The target is a SpoIIAA-like protein from Pseudomonadota.

Target sequence: MLEILAAPDHVAAYRLSGTLTVDDYDSLIADIEARLARHEKIGILADLTGFHDITLRAGARDLRYGFSKMFELRRFPREALISDKGWIETLVAIANPIIPFVEIRCFKPIEYEAALIWVSEIEGGPEA

Starting minibinder sequence: DLLNAGLLIVALHAAFFYVILKRRRRRGEEDEEDEEVLRAIRRFIASALGMSEEEAERFLDSLA

Predicted complex (target, then binder):
Amino acid sequence: MLEILAAPDHVAAYRLSGTLTVDDYDSLIADIEARLARHEKIGILADLTGFHDITLRAGARDLRYGFSKMFELRRFPREALISDKGWIETLVAIANPIIPFVEIRCFKPIEYEAALIWVSEIEGGPEA
Amino acid sequence: DLLNAGLLIVALHAAFFYVILKRRRRRGEEDEEDEEVLRAIRRFIASALGMSEEEAERFLDSLA
């Protein structure tokens, strides 16, 4: 299940819960592309607290979209993941130092407001 | 540079997908197609990070 969360227009914020389907991913991609059409750079926030599965087709769609955006990483300067799962925290901690242009941080569910503020503090946003 | 950064982002997404599929196995919900996807992900991550498939498997399995 996908829920689009309240956020500034230059921030794409989502709650992902249960099992993600290809329809969920297509809705997420459409929202991201709409915000990119309005803003040169956007922040991404994904609340993964209730997330625990993905269909094979949804996973394939995610990877395909990643490849389609691989030359546009500077448009996504900050990404916040909301989770209390250790494996997610570990994977982000390992990946973040080696990925240029994009800063990725994992936040605890109680830190949601801090995550939203942090991901909003990007060039060209309302706070610039 | 930008190409390498893009491959690393995709590799991160693939690693997420891999762990999710492995945890599906723990819940008894895996099917035959899951294993083919897991193998493809191991191969991709090994190539993207410049390691053997065995090393990629050990790393990814340690997260699951």

All structures and effects on binding described here come from computation, and none has been measured.

The first step makes L2M and R23Q in the binder's first helix and is predicted to boost binding. L2 lies against target F71, L73 and F101, and the longer, flexible methionine keeps these partners while also reaching target R74. Q23 gives up most of the contact R23 makes with target W87. The added reach may explain the gain, but neither substitution is tested alone. Both enter the baseline, the design on which the next step builds.

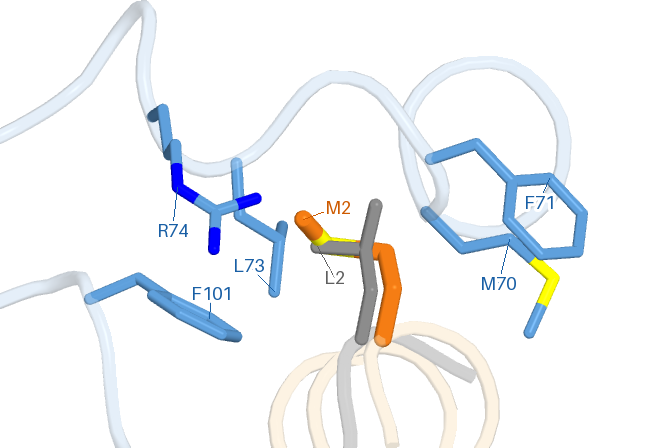
L2M is shown with target M70, F71, L73, R74 and F101, with the old side chain gray, the new one orange and target residues blue. Each close-up shows one of several predicted models, with close polar atoms joined by dashes; the discussion ignores those that don't recur across predictions.

Step 2, V37L in the second helix, is predicted to diminish binding. V37 rests against target L56, whereas the larger leucine only grazes it, and binder L21 loses its own contact with that residue. The compact valine probably lets these side chains nest together better, and it stays.

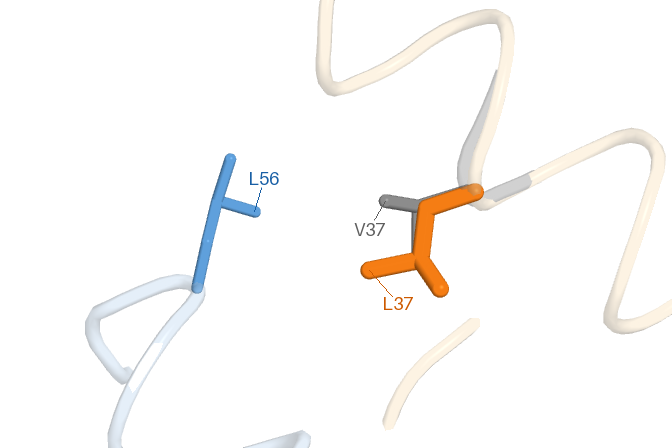
V37L is shown beside target L56.

Step 3 pairs A5W with F17H in the first helix, and predicted binding diminishes sharply. In the baseline, A5 sits against target P100 and F101, while F17 covers target I54, L56 and G59. The variant cannot be placed reliably on the target. Tryptophan may crowd the first site, or polar histidine may suit the greasy second site poorly. Neither is kept.

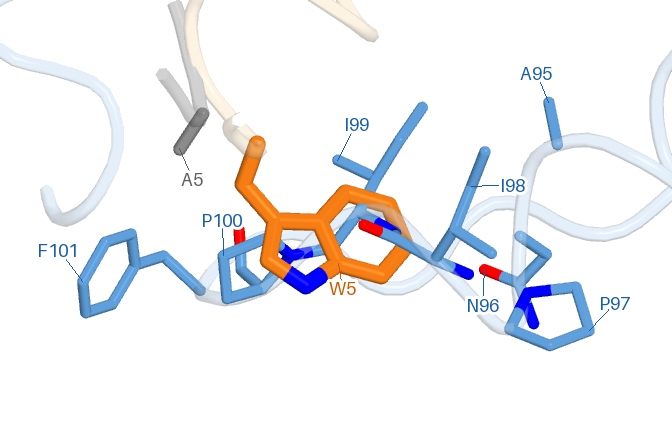
A5W is overlaid on the earlier design's pose, with target A95, N96, P97, I98, I99, P100 and F101.

In step 4, I20T in the first helix is predicted to diminish binding greatly. I20 contacts target F51, D53, I54 and W87, and with threonine no dependable binding arrangement emerges. Threonine has similar branching but is smaller and more polar, so with these neighbouring side chains the lost nonpolar surface may be hard to spare. The baseline is unchanged.

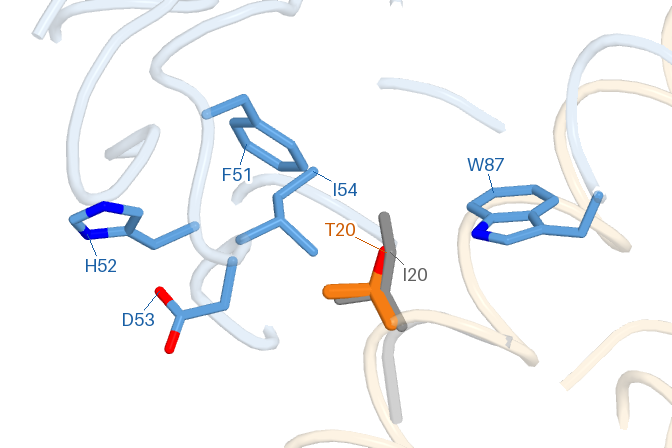
I20T is shown among target F51, H52, D53, I54 and W87.

Step 5 combines M2S, L3M, E29N and E33I and is expected to diminish binding severely. At the start of the first helix, M2 and L3 together cover target M70, F71, L73, R74 and F101. Binder E29, in a loop, lies near the like-charged target D53, and E33 in the second helix brushes target L56. The variant's placement is uncertain. Shortening M2 may cost more than removing the repulsion gains, though the effects cannot be separated. The set is dropped.

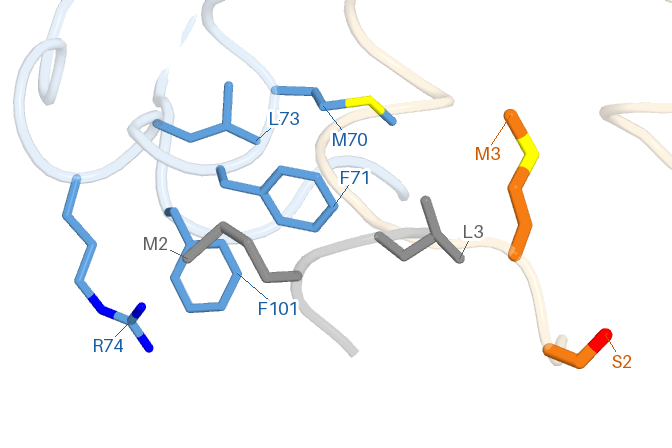
M2S and L3M are overlaid on the earlier design's pose, with target M70, F71, L73, R74 and F101.

With A5P, V10F, R27D and R58E, step 6 is predicted to diminish binding by a wide margin. In the baseline, A5 meets target P100 and F101, V10 fits against target G66 and F67, and R27 forms a salt bridge with target D53. Binder R58 has no lasting target contact. No reliable complex is found, so the causes are conjectural: phenylalanine could be too bulky, aspartate could repel target D53, and proline could strain the helix. None is carried forward.

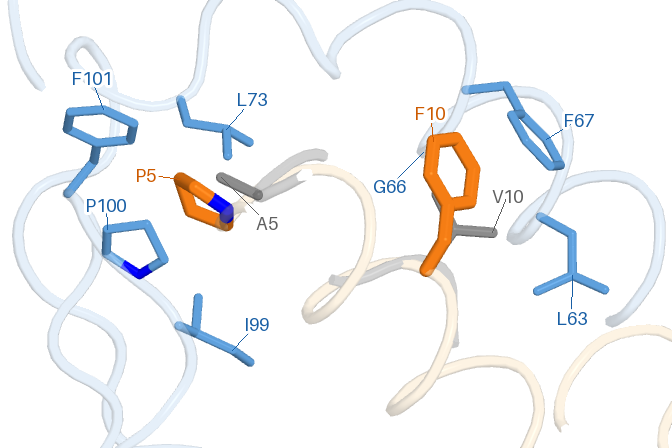
V10F and A5P are overlaid on the earlier design's pose, with target L63, G66, F67, L73, I99, P100 and F101.

F59V, in the third helix, strongly diminishes predicted binding in step 7. F59 leans on target I94, while the shorter valine makes no consistent contact. Binder L8 also loses target I99, and binder V37 loses target L56. These distant effects suggest that the aromatic ring helps position the whole helical bundle. F59 is retained.

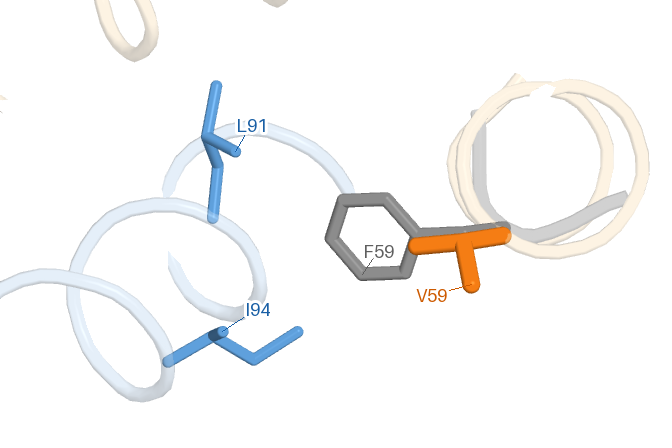
F59V is shown near target L91 and I94.

Step 8 makes A14L in the middle of the first helix and is predicted to diminish binding markedly. A14 only just touches target L63, and the leucine variant has no trustworthy bound position. A light contact need not mean spare room: the helix probably runs too close to the target here to admit leucine. Alanine stays.

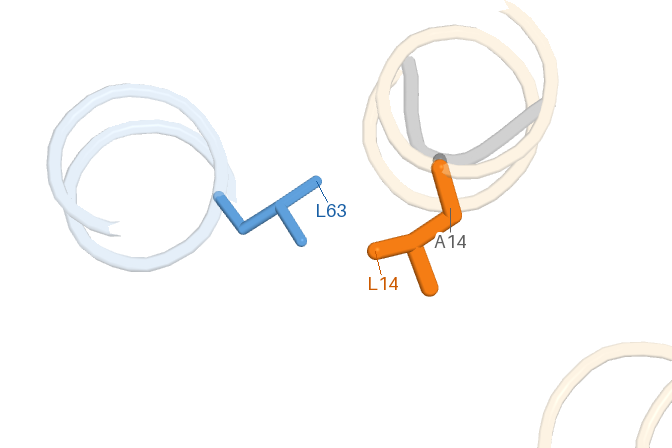
A14L is overlaid on the earlier design's pose, next to target L63.

Step 9, I9H in the first helix, is predicted to boost binding. I9 nestles among target L73, I99 and V102. Histidine keeps the first of these contacts and adds a hydrogen bond to target E79. Nearby, binder L12 gains target I99 as binder L8 loses it, and binder L7 loses target M70. The gain plausibly comes from giving a partner to an acidic group beside a nonpolar patch. H9 joins the baseline.

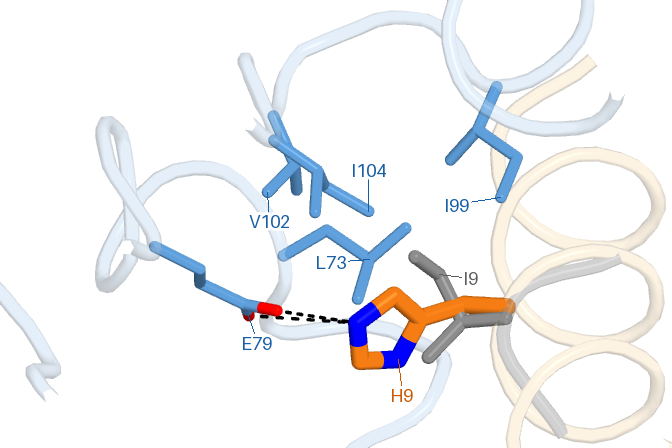
I9H is shown with target L73, E79, I99, V102 and I104.

In step 10, M2L, L8E, H9I and K22E together diminish predicted binding. I9 recovers its nonpolar contacts but cannot hydrogen bond to target E79. L2 holds target F101 but loses F71 and R74. Where L8 lies against target I98, the charged E8 merely skims target I98, I99 and P100. Binder position 22 makes no regular contact either way. Any of these losses could contribute, and the baseline stands.

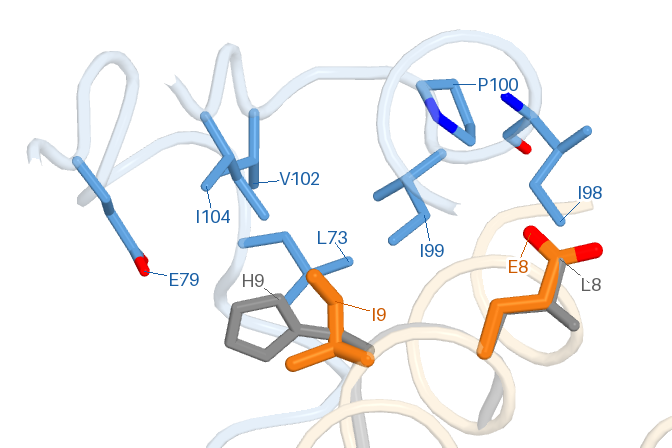
H9I and L8E are shown with target L73, E79, I98, I99, P100, V102 and I104.

Step 11 brings F17V and E29K, which are expected to diminish binding. F17 spans target I54, L56 and G59, while valine keeps only a faint touch on the glycine. K29 removes the like charge near target D53 but forms no stable contact of its own. The lost aromatic coverage likely outweighs any electrostatic relief, and neither substitution is adopted.

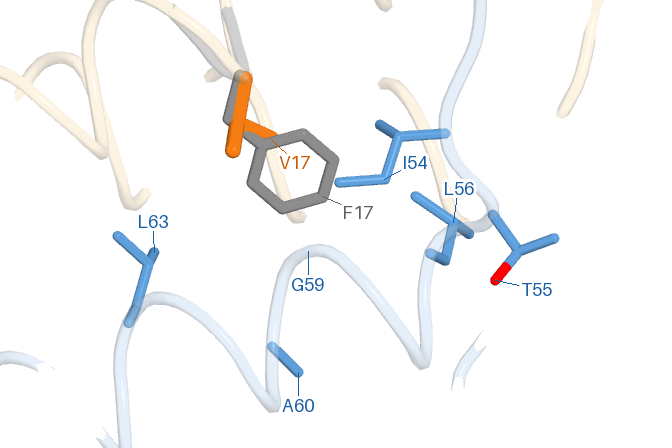
F17V is shown with target I54, T55, L56, G59, A60 and L63.

Step 12 introduces D1S, L12F, F16I and I20T and is predicted to boost binding. F12 keeps target L91 and A95, trading target I99 for V92 and I104. One helical turn along, I16 keeps target W87 and L91 but gives up L81 and I88. T20 holds target F51, D53 and I54 without reaching W87, and binder position 1 still only brushes target F101.

Moving the aromatic ring from position 16 to 12 may seat the helix better, although no single substitution can take the credit. I20T, so damaging alone in step 4, is accommodated here, which suggests that its effect depends on the surrounding side chains. All four enter the baseline.

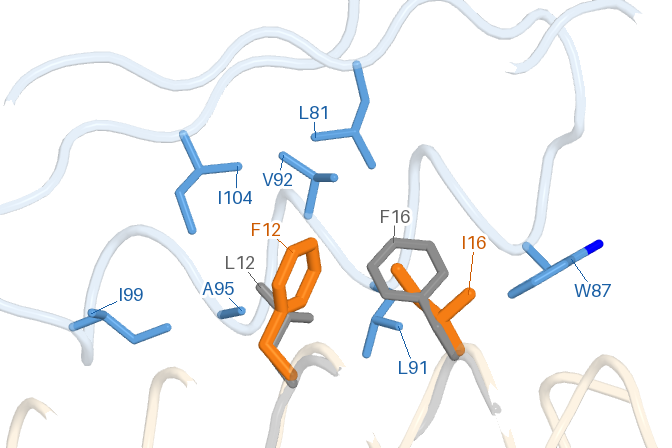
L12F and F16I are shown with target L81, W87, L91, V92, A95, I99 and I104.

A5L, L8M, A14L and L49Q make up step 13, and predicted binding diminishes steeply. In the baseline, A5 contacts target P100 and F101, and A14 contacts target L63. Target I98 meets binder L8 and, lightly, binder L49. The variant has no reliable placement. A14L is a likely contributor, since it gives a similar result alone in step 8. The set is discarded.

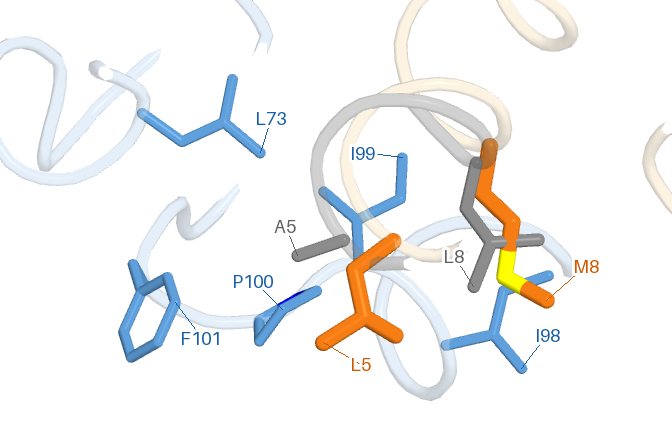
A5L and L8M are shown with target L73, I98, I99, P100 and F101.

Step 14, A15S with L38M, leaves predicted binding about the same. Serine sits against target L91 as alanine does, and position 38 in the binder's second helix has no persistent target contact with either side chain. At the binder's far end, A64 gains target W87 while binder L63 loses target T90. The baseline is kept.

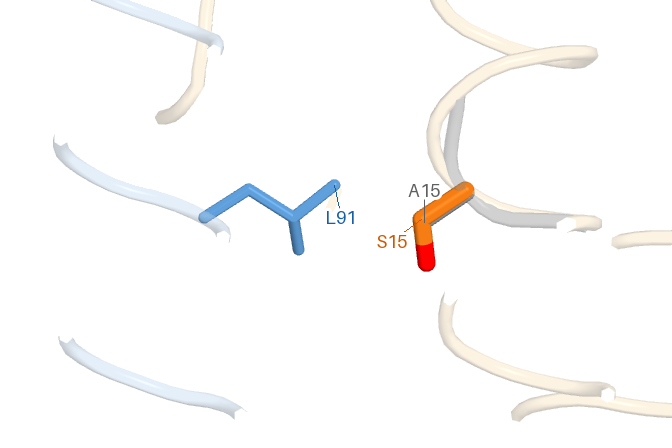
A15S is shown beside target L91.

In step 15, M2I, L8Y, A15L and L49A are predicted to diminish binding. I2 keeps target F71 and F101 but misses R74, Y8 only grazes target I98 and I99, and A49 loses a light touch on target I98. L15 still meets target L91, but binder I16 loses that residue, and binder L63 shifts to it from target T90. Thinner packing and crowding around position 15 are both possible causes. None of the four is kept.

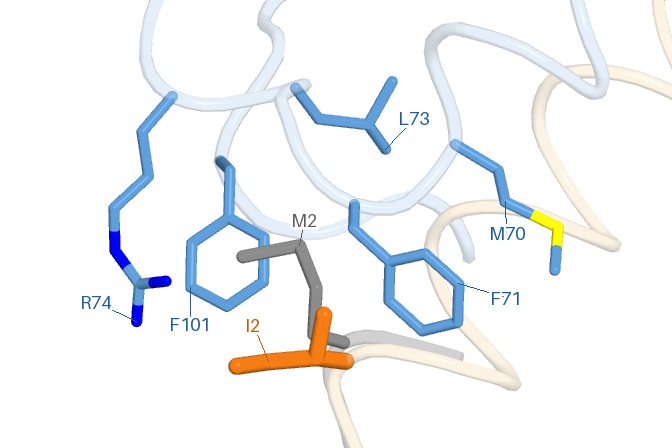
M2I is shown with target M70, F71, L73, R74 and F101.

Step 16 places E36R and A40E in the second helix, with essentially no change in predicted binding. Neither position engages the target consistently before or after, which probably explains why the altered charges matter so little. The baseline remains as it is.

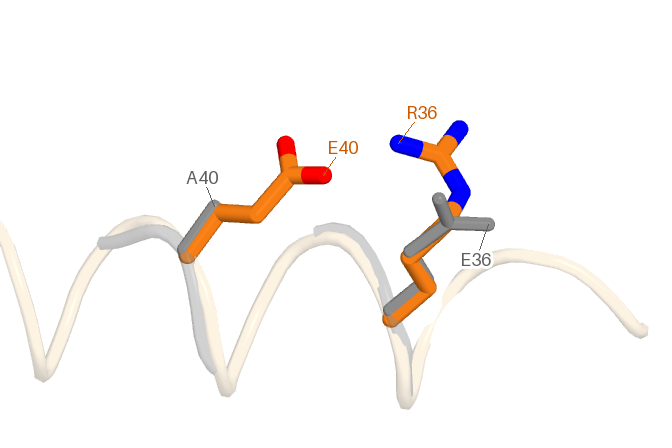
E36R and A40E are shown, with no target residue close enough to draw.

Step 17 makes A15S alone, and predicted binding holds roughly level. The contact with target L91 persists, and binder L63 now touches that residue too. Serine appears small enough to stand in for alanine without adding anything useful. A15 stays.

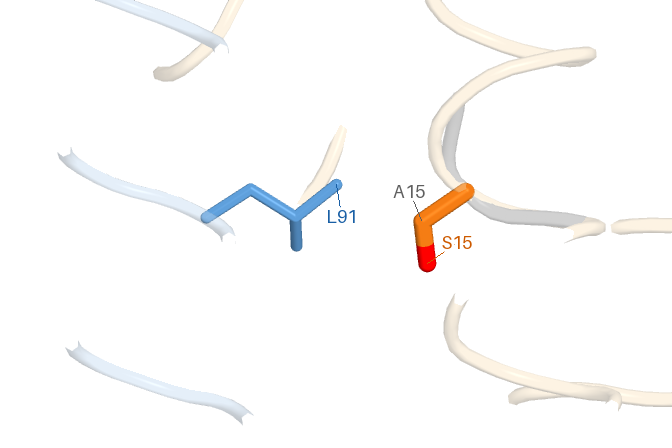
A15S is drawn with target L91.

Step 18 combines M2L, N4S, A5P and H9V and is predicted to diminish binding. V9 touches target L73 and I99 but offers no hydrogen bond to target E79. L2 no longer engages the target, and binder L3 loses target M70 and F71, which S4 only brushes. P5 retains alanine's contacts with target P100 and F101. The missing hydrogen bond and a loosened helix start may both matter. These substitutions are not adopted.

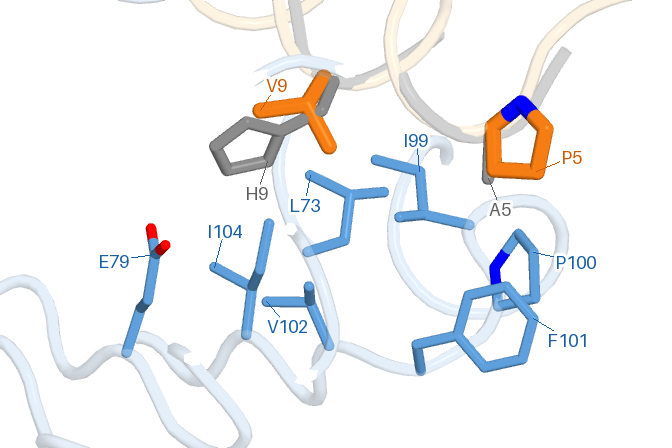
H9V and A5P are shown with target L73, E79, I99, P100, F101, V102 and I104.

The best design overall comes from step 12. It carries D1S, L2M, I9H, L12F, F16I, I20T and R23Q, and is predicted to bind far better than the starting design, with a confidently modelled interface.

Final sequence: SMLNAGLLHVAFHAAIFYVTLKQRRRRGEEDEEDEEVLRAIRRFIASALGMSEEEAERFLDSLA

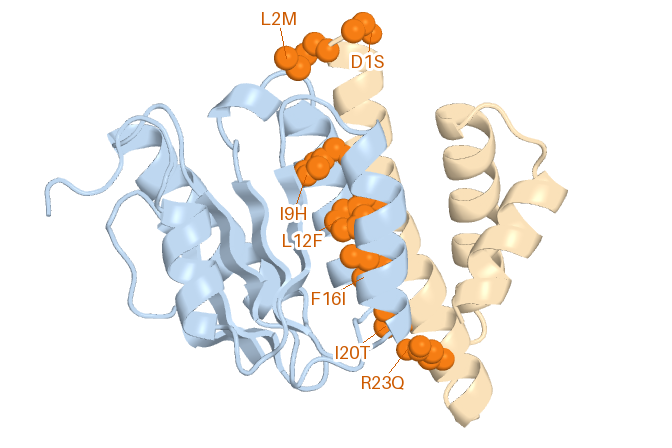
The whole final complex is shown with the target pale blue, the binder pale orange and side chains that differ from the start as orange spheres.

Against this target, the predictions favor a largely nonpolar first helix with a few well-placed polar groups. The clearest single gain is histidine at binder position 9, which hydrogen bonds to target E79. Binder H13 hydrogen bonds to target D62, and binder R24 and R27 form salt bridges with target D53, though none of these three is varied alone.

For packing, the predictions favor a long, flexible M2 by target F71, R74 and F101, and an aromatic F17 over target I54, L56 and G59. Binder F12, I16 and T20 are favored as a group, with the ring against target L91, V92, A95 and I104. These preferences all rest on combined substitutions. Single substitutions support a compact V37 against target L56 and a large F59 against target I94.

Serine at binder position 15 and the charge changes at 36 and 40 make little predicted difference. The predictions disfavor leucine at 14 or 37, valine at 59, and threonine at 20 without accompanying changes. With less certainty, they also argue against bulky side chains at binder positions 5 and 10 and against replacing the leucine at 8.